# Fitting a minibinder to a Methylococcaceae chemotaxis protein

Our starting design is a 65-residue minibinder with two helices, both lying against a chemotaxis protein from Methylococcaceae. All the structures and binding effects I describe are computed, and none is measured.

Here is the target: MSSHLFIVWQDSYNVDCPIINEQHKGIISTINTLHYFIQEGHELTFLKPTVDLSKMFMGFHFATEQGILAKSRYPGIEEDEALMKQLFAQFKVTCQEACVHREPELLLSFLKNWWIKHLTEEHKKFAPYLKNY

And here is the starting binder: QDFSKYYSLEKIDKLIKATEDLGYIIIEKAESTSEEGEETKKGLLEDLKNMKKYLKSVKEYKKLQ

Folding the sequences together gives this model.
Amino acid sequence: MSSHLFIVWQDSYNVDCPIINEQHKGIISTINTLHYFIQEGHELTFLKPTVDLSKMFMGFHFATEQGILAKSRYPGIEEDEALMKQLFAQFKVTCQEACVHREPELLLSFLKNWWIKHLTEEHKKFAPYLKNY
Amino acid sequence: QDFSKYYSLEKIDKLIKATEDLGYIIIEKAESTSEEGEETKKGLLEDLKNMKKYLKSVKEYKKLQ
């Protein structure tokens, strides 16, 4: 795979739930697209469609993930819900700050930190509850 | 925010359209400055194509529910 991608998919990111794996790959793709526009020097208006798609797809993903975890009776679901709401709010604030200060790299750093932790640290907690899907 | 809104057929259609629109932006308006940038661009377009295919399959599954 190309080493130019901002986030390179790793086999360790896969969970035993194809629906979730596809959604994670989709989210990573939107982040890598944002990185591409920034690295190629495109103007900030190019970023808005990518950011909007990323927000929409992340919301779609969390609804799916929460639905699966609730059905599987994941005991940490309320804590996970609160964390996701907090991170989504931080995403919105970071978008505003990146736009106001013309510093799109702030958004990239935030998204990478968020989604790598999600794919590696957070998944360890709830991946067993995804296997029944 | 109400995450359940992202499951509606209407929201899935908006995701599909947004995915298509981003693909058109990349093809028509994004210009790479290097051979490596062109390879990355091609990979991103393939990823968006797969995203759209996935979203269409989710839409069909939801219609059957």

The binder's opening loop rests around target F60 and A63. Helix 1 follows a largely hydrophobic strip, with binder L15 on target M56, F57 and F60, and binder L22 on target T33, F37, T50 and L53. Helix 2 runs back past target H4 and Y36 toward target E22, Q23 and F60.

Every change is to the binder, and each design is compared with the parent sequence, meaning the best one so far.

## Around target F60, H4 and Y36

We begin with Y7F+I26L, and honestly, this mutant looks like an improvement in predicted binding. In the binder's opening loop, Y7 touches target F60 and A63, whereas F7, without the hydroxyl, keeps only F60. On helix 1, I26 touches target F37, and L26 reaches target Y36 as well. Binder F3 also picks up target I19 and T64, although binder D47 and V58 lose their contacts. Leucine may fit the aromatic pair better, but I can't divide the credit. Both changes enter the parent sequence.

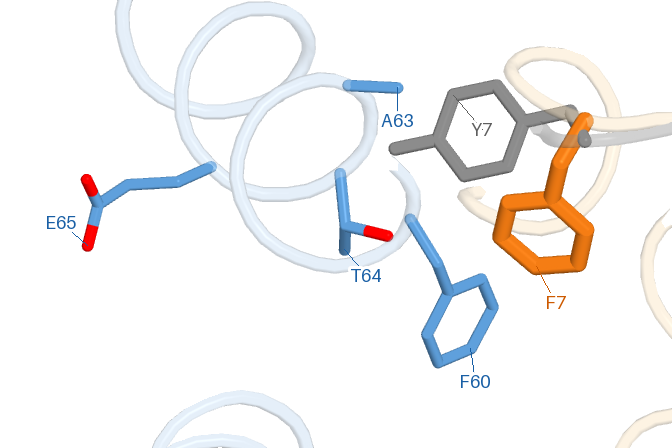
Y7F is shown near target F60, A63 and T64, with the old side chain gray, the new one orange and target residues blue. Only one of the repeated predictions is pictured each time, with dashes for its possible hydrogen bonds; some don't hold up in repeat predictions, and the text doesn't count them.

The E36D variant's predicted affinity for the target is maintained. Binder E36, on helix 2, packs against target H4 and hydrogen-bonds to it. The shorter aspartate gives up that bond while touching target M1 and H4, so the bond seems dispensable. We keep glutamate.

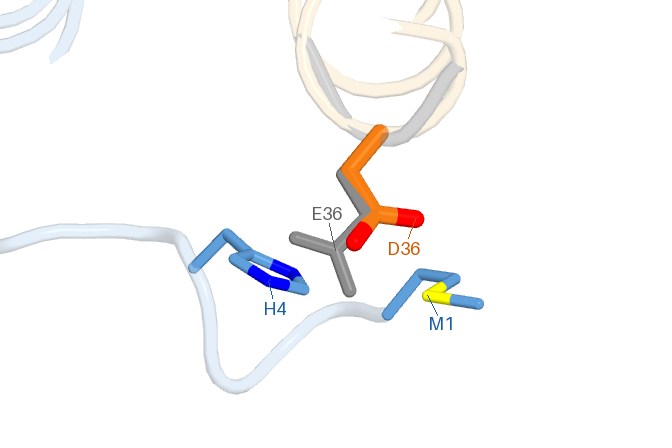
E36D is shown beside target M1 and H4.

My guess, from the prediction, is that L44V strengthens binding. On helix 2, binder L44 touches target N32, T33 and Y36, and the smaller valine keeps just N32 and T33. In the loop between the helices, binder A30 loses a backbone hydrogen bond to target Y36, but binder S32 now bonds to Y36, and binder T33 to target E40. Farther off, binder I12 meets target F60, while binder A18 and L22 ease away from target L53. Perhaps less bulk beside target Y36 lets the loop settle. L44V joins the parent sequence.

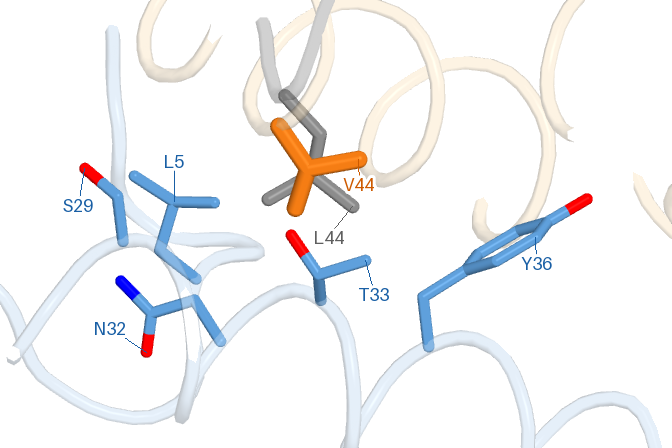
L44V is shown among target N32, T33 and Y36.

## The binder's early residues and the target's N terminus

As for I12M, it makes the binder bind worse in the prediction. Either side chain at this helix 1 position touches target F60, so the immediate contact doesn't explain the drop. Elsewhere, binder Y6 and Y54 lose hydrogen bonds to the target backbone, and Y54 leaves target F60. Flexible methionine may support that cluster less well. Isoleucine stays.

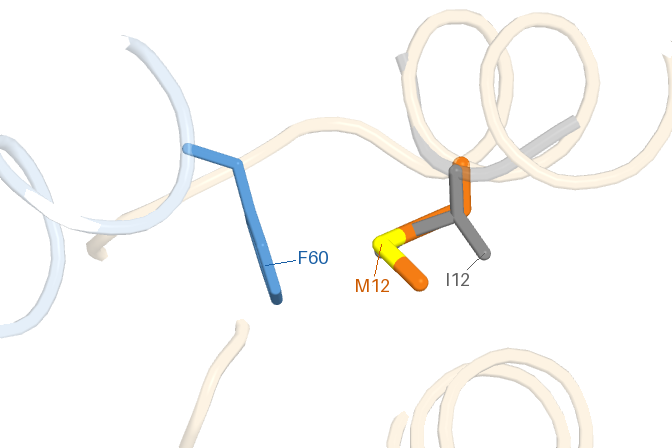
I12M is shown against target F60.

With E39D in place, computed binding is about the same as for the parent sequence. Both acids pack against target H4 from helix 2, which suggests that the extra length adds little. We leave E39 alone.

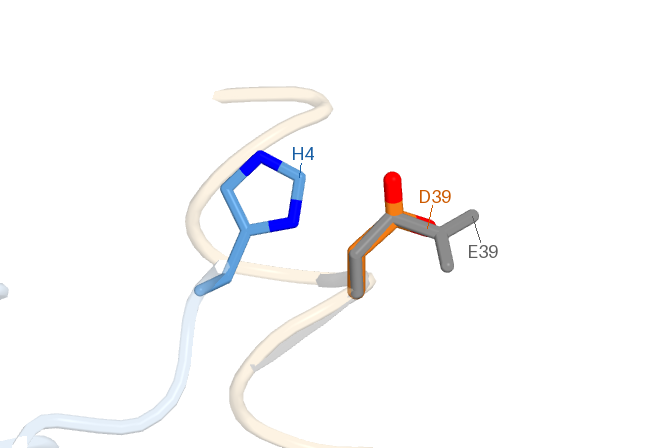
E39D is shown next to target H4.

The F3Y+E39Y mutant, frankly, looks like a step backward in predicted binding. Binder F3 sits against target I19, T64 and Y133, and tyrosine there loses T64. Binder Y39 keeps target H4 and adds packing and a hydrogen bond with target M1. Meanwhile, binder T40 and Y54 lose their bonds to the backbone of target H4 and I19, respectively. The new contacts apparently don't cover the losses, though either change could be responsible. Neither is kept.

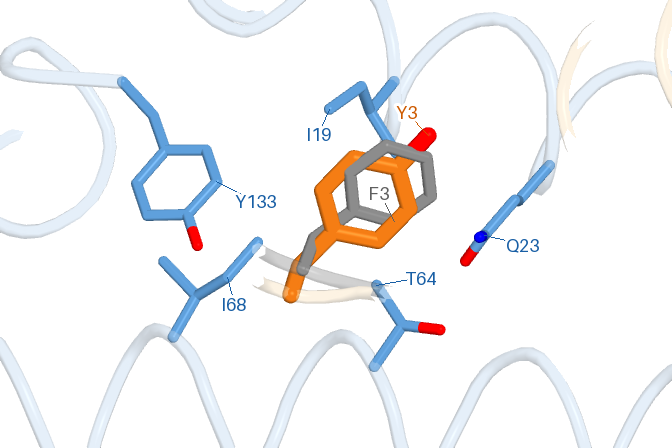
F3Y is shown near target I19, T64 and Y133.

## Along helix 1

For L15I+A30G, predicted affinity falls sharply. Binder L15 spans target M56, F57 and F60, but isoleucine, which branches closer to the backbone, misses F57. Binder A30 only grazes the target around Y36 and F37, as does glycine, yet the neighboring loop residues S32 and T33 lose their hydrogen bonds to the target. Poorer packing, a floppier loop or both could explain this. We drop the pair.

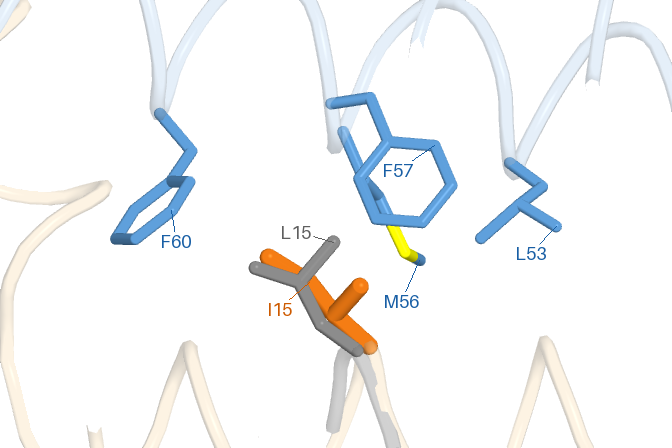
L15I is shown facing target M56, F57 and F60.

My reading of the prediction is that L26F+D47E leaves binding essentially unchanged. Binder F26 touches the same target rings as leucine, Y36 and F37. On helix 2, binder D47 hardly reaches the target, while the longer glutamate packs on target S29 and hydrogen-bonds to target N32. Bonds from the connecting loop rearrange too, so gains and losses may cancel. The parent sequence stands.

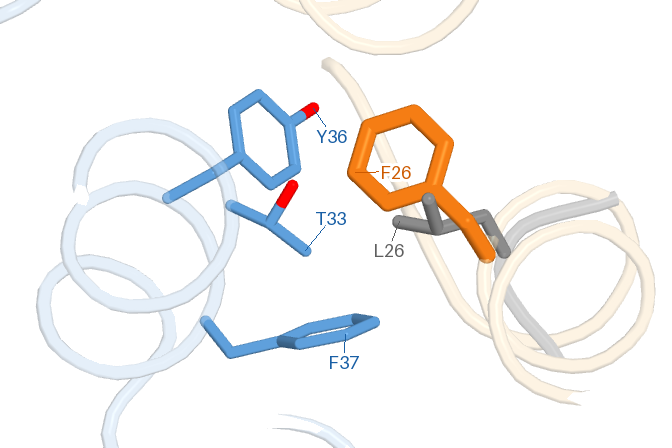
L26F is shown beside target Y36 and F37.

Then comes K11R, which makes the binder bind no differently in the model. Lysine and arginine both lie against target F60 from helix 1, and each offers a long chain with a positive tip. We retain lysine.

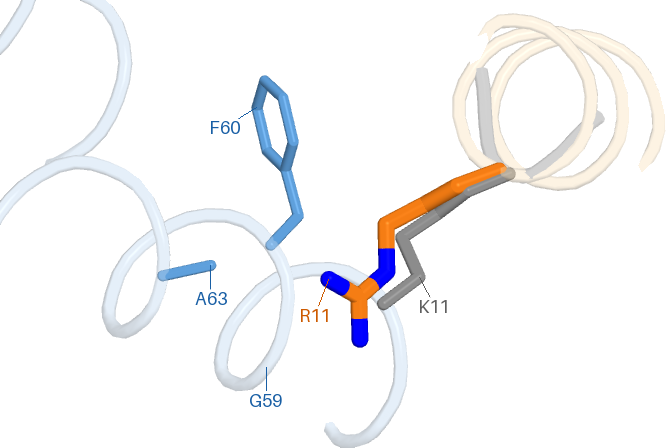
K11R is shown near target F60 and A63.

With L22Q in place, predicted binding is far weaker than for the parent sequence. Binder L22 nestles among target T33, F37 and T50. With glutamine, the binder adopts a different pose, in which Q22 touches target F37, F46 and P49 and hydrogen-bonds to the backbone of F46. I infer that a polar amide is a poor substitute for leucine in the original site. Leucine stays.

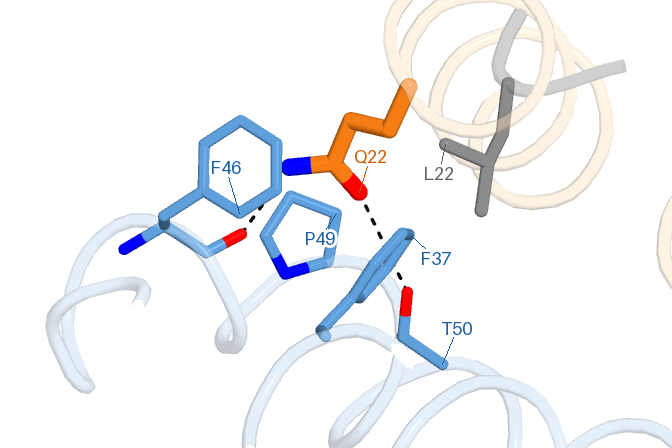
L22Q is shown with target F37, F46, P49 and T50, with the old binder laid onto the new pose.

## Helix 2 and the flanking loops

The Y6I+V44Y mutant honestly looks like a setback for computed binding. Binder Y6 packs on target A63, T64 and G67 and hydrogen-bonds to the backbone of G67, whereas isoleucine finds no lasting contact. Binder Y44 trades target N32 and T33 for Y36, F37 and E40, bonding to E40, and the pose shifts. Crowding at position 44 would fit the earlier benefit of valine, but losing Y6 could matter as much. Neither change goes forward.

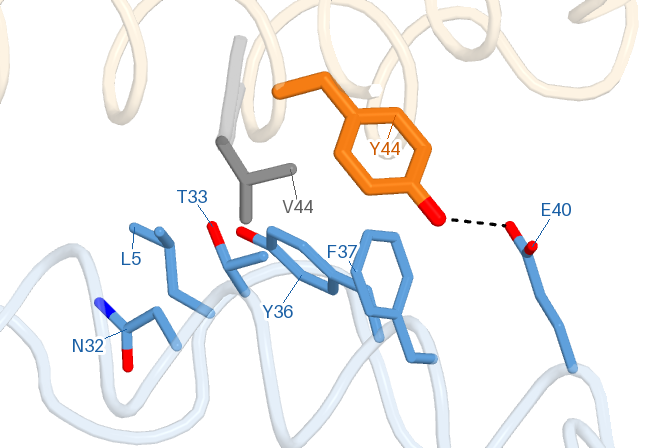
V44Y is shown among target N32, T33, Y36, F37 and E40.

The I25M+Y54V variant's predicted affinity decreases steeply. On helix 1, binder I25 touches target F37, F46 and P49, and methionine loses P49. On helix 2, binder Y54 packs on target E22, Q23 and F60 and hydrogen-bonds to target Q23 and the backbone of I19. Valine retains only E22. I suspect the missing tyrosine, although this design can't separate the two changes. We discard both.

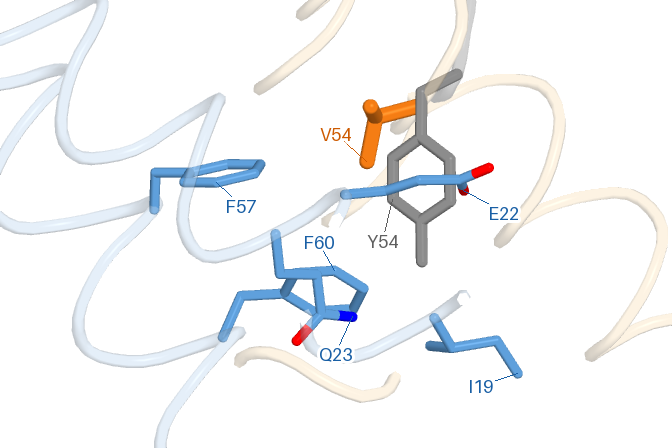
Y54V is shown with target I19, E22, Q23 and F60.

Going by the model, I'd say K63E leaves binding about where it is. Neither side chain, near the end of helix 2, makes a persistent target contact, which probably explains why reversing the charge matters so little. The parent sequence keeps lysine.

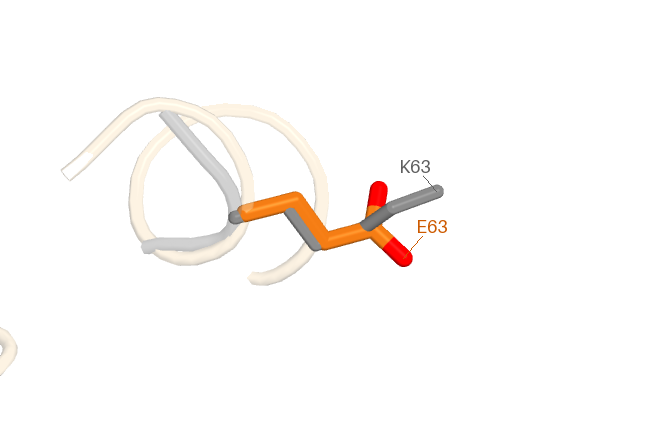
K63E is shown with no target residue close enough to be drawn.

Next is G37V+K41F, which makes the binder bind far worse in the prediction. In the parent sequence's helix 2, G37 just brushes target Y36 and E40, and K41 packs on target Y36. The variant can't be placed on the target with confidence, so I have no new contacts to describe. Added bulk may obstruct the close approach to target Y36, but that is conjecture. Both changes are set aside.

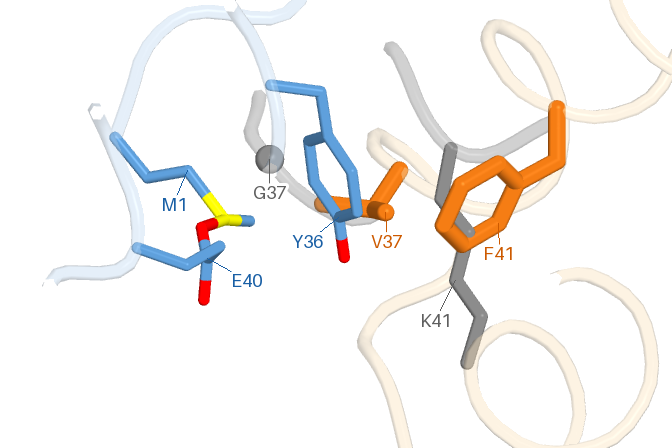
G37V+K41F is shown with target M1, Y36 and E40.

With A18L in place, expected binding is about level with the parent sequence. On helix 1, binder A18 scarcely meets target L53. Leucine packs on target L53 and M56, and binder K14 gains target M56 too. There seems to be room here, but the added contacts bring no clear benefit, and alanine stays.

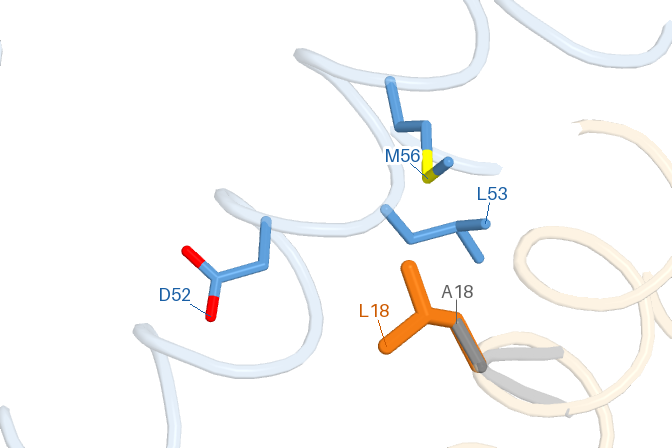
A18L is shown against target L53 and M56.

The Y54I mutant, to be honest, looks like a large step backward in predicted binding. Like valine, isoleucine touches only target E22, giving up the packing on target Q23 and F60 and the hydrogen bonds to target Q23 and I19. This time the change comes alone, so replacing binder Y54 is enough to cause the drop. The site appears to want tyrosine's reach and hydrogen bonding, which neither short branched side chain supplies. We keep Y54.

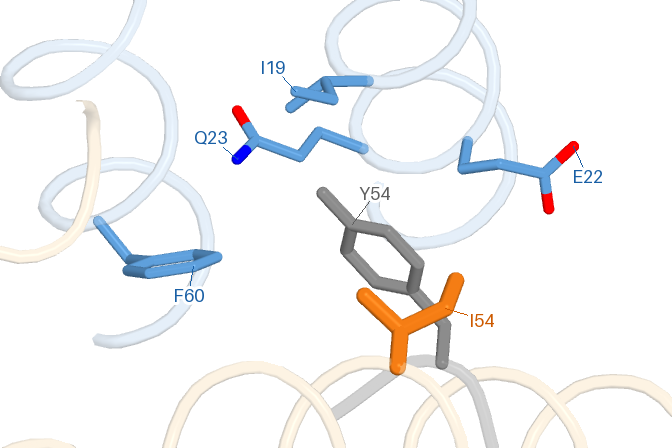
Y54I is shown with target I19, E22, Q23 and F60.

The E31K variant's computed affinity holds about steady. This residue in the binder's connecting loop hydrogen-bonds to target H42 through its backbone, which lysine does equally well. The side chain's charge seems unimportant, and E31 stays.

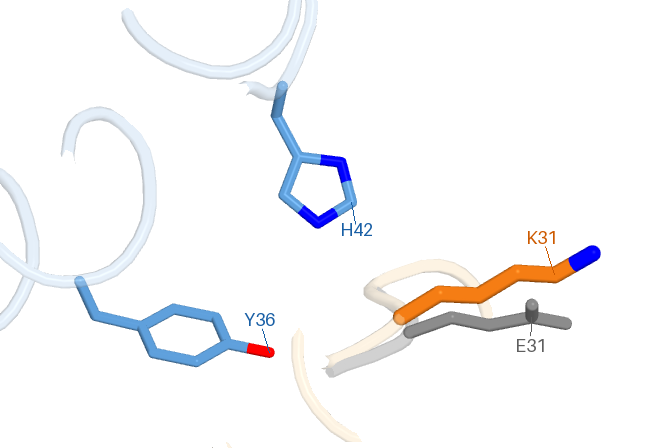
E31K is shown near target Y36 and H42.

## What this target asks of a binder

The best design overall carries Y7F+I26L+L44V. It is predicted to bind far better than the starting design, and its interface is modelled with confidence.

Here is its sequence: QDFSKYFSLEKIDKLIKATEDLGYILIEKAESTSEEGEETKKGVLEDLKNMKKYLKSVKEYKKLQ

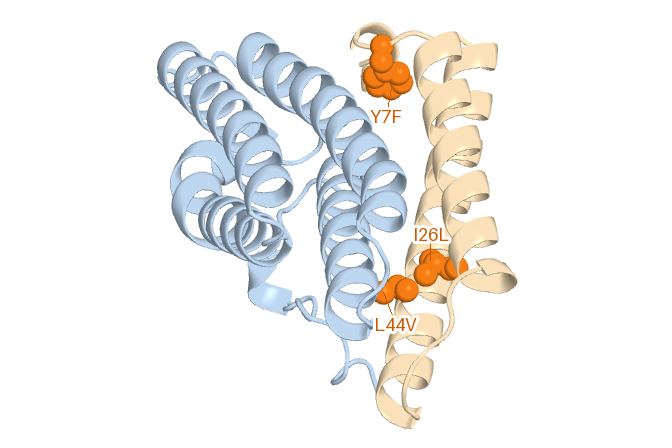
The whole final complex shows the target in pale blue and the binder in pale orange, with side chains that differ from the start as orange spheres.

The predictions favor hydrophobic side chains along the target's strip from F37 to F60, especially leucine at binder position 22, and they prefer isoleucine to methionine at 12. They favor tyrosine at binder position 54, bridging target I19, Q23 and F60, and compact valine at 44, over target N32 and T33. Binder F7 and L26 are favored as a pair. Keeping binder F3, Y6, L15, I25, A30, G37 and K41 also looks prudent, although that evidence comes from combined changes.

The models are tolerant of the changes tried at binder positions 11, 18, 31, 36 and 63, and of aspartate at 39, so extra contacts or swapped charges there offer little. They argue against a polar amide at binder position 22, short branched side chains at 54 and, more tentatively, added bulk where helix 2 passes target Y36.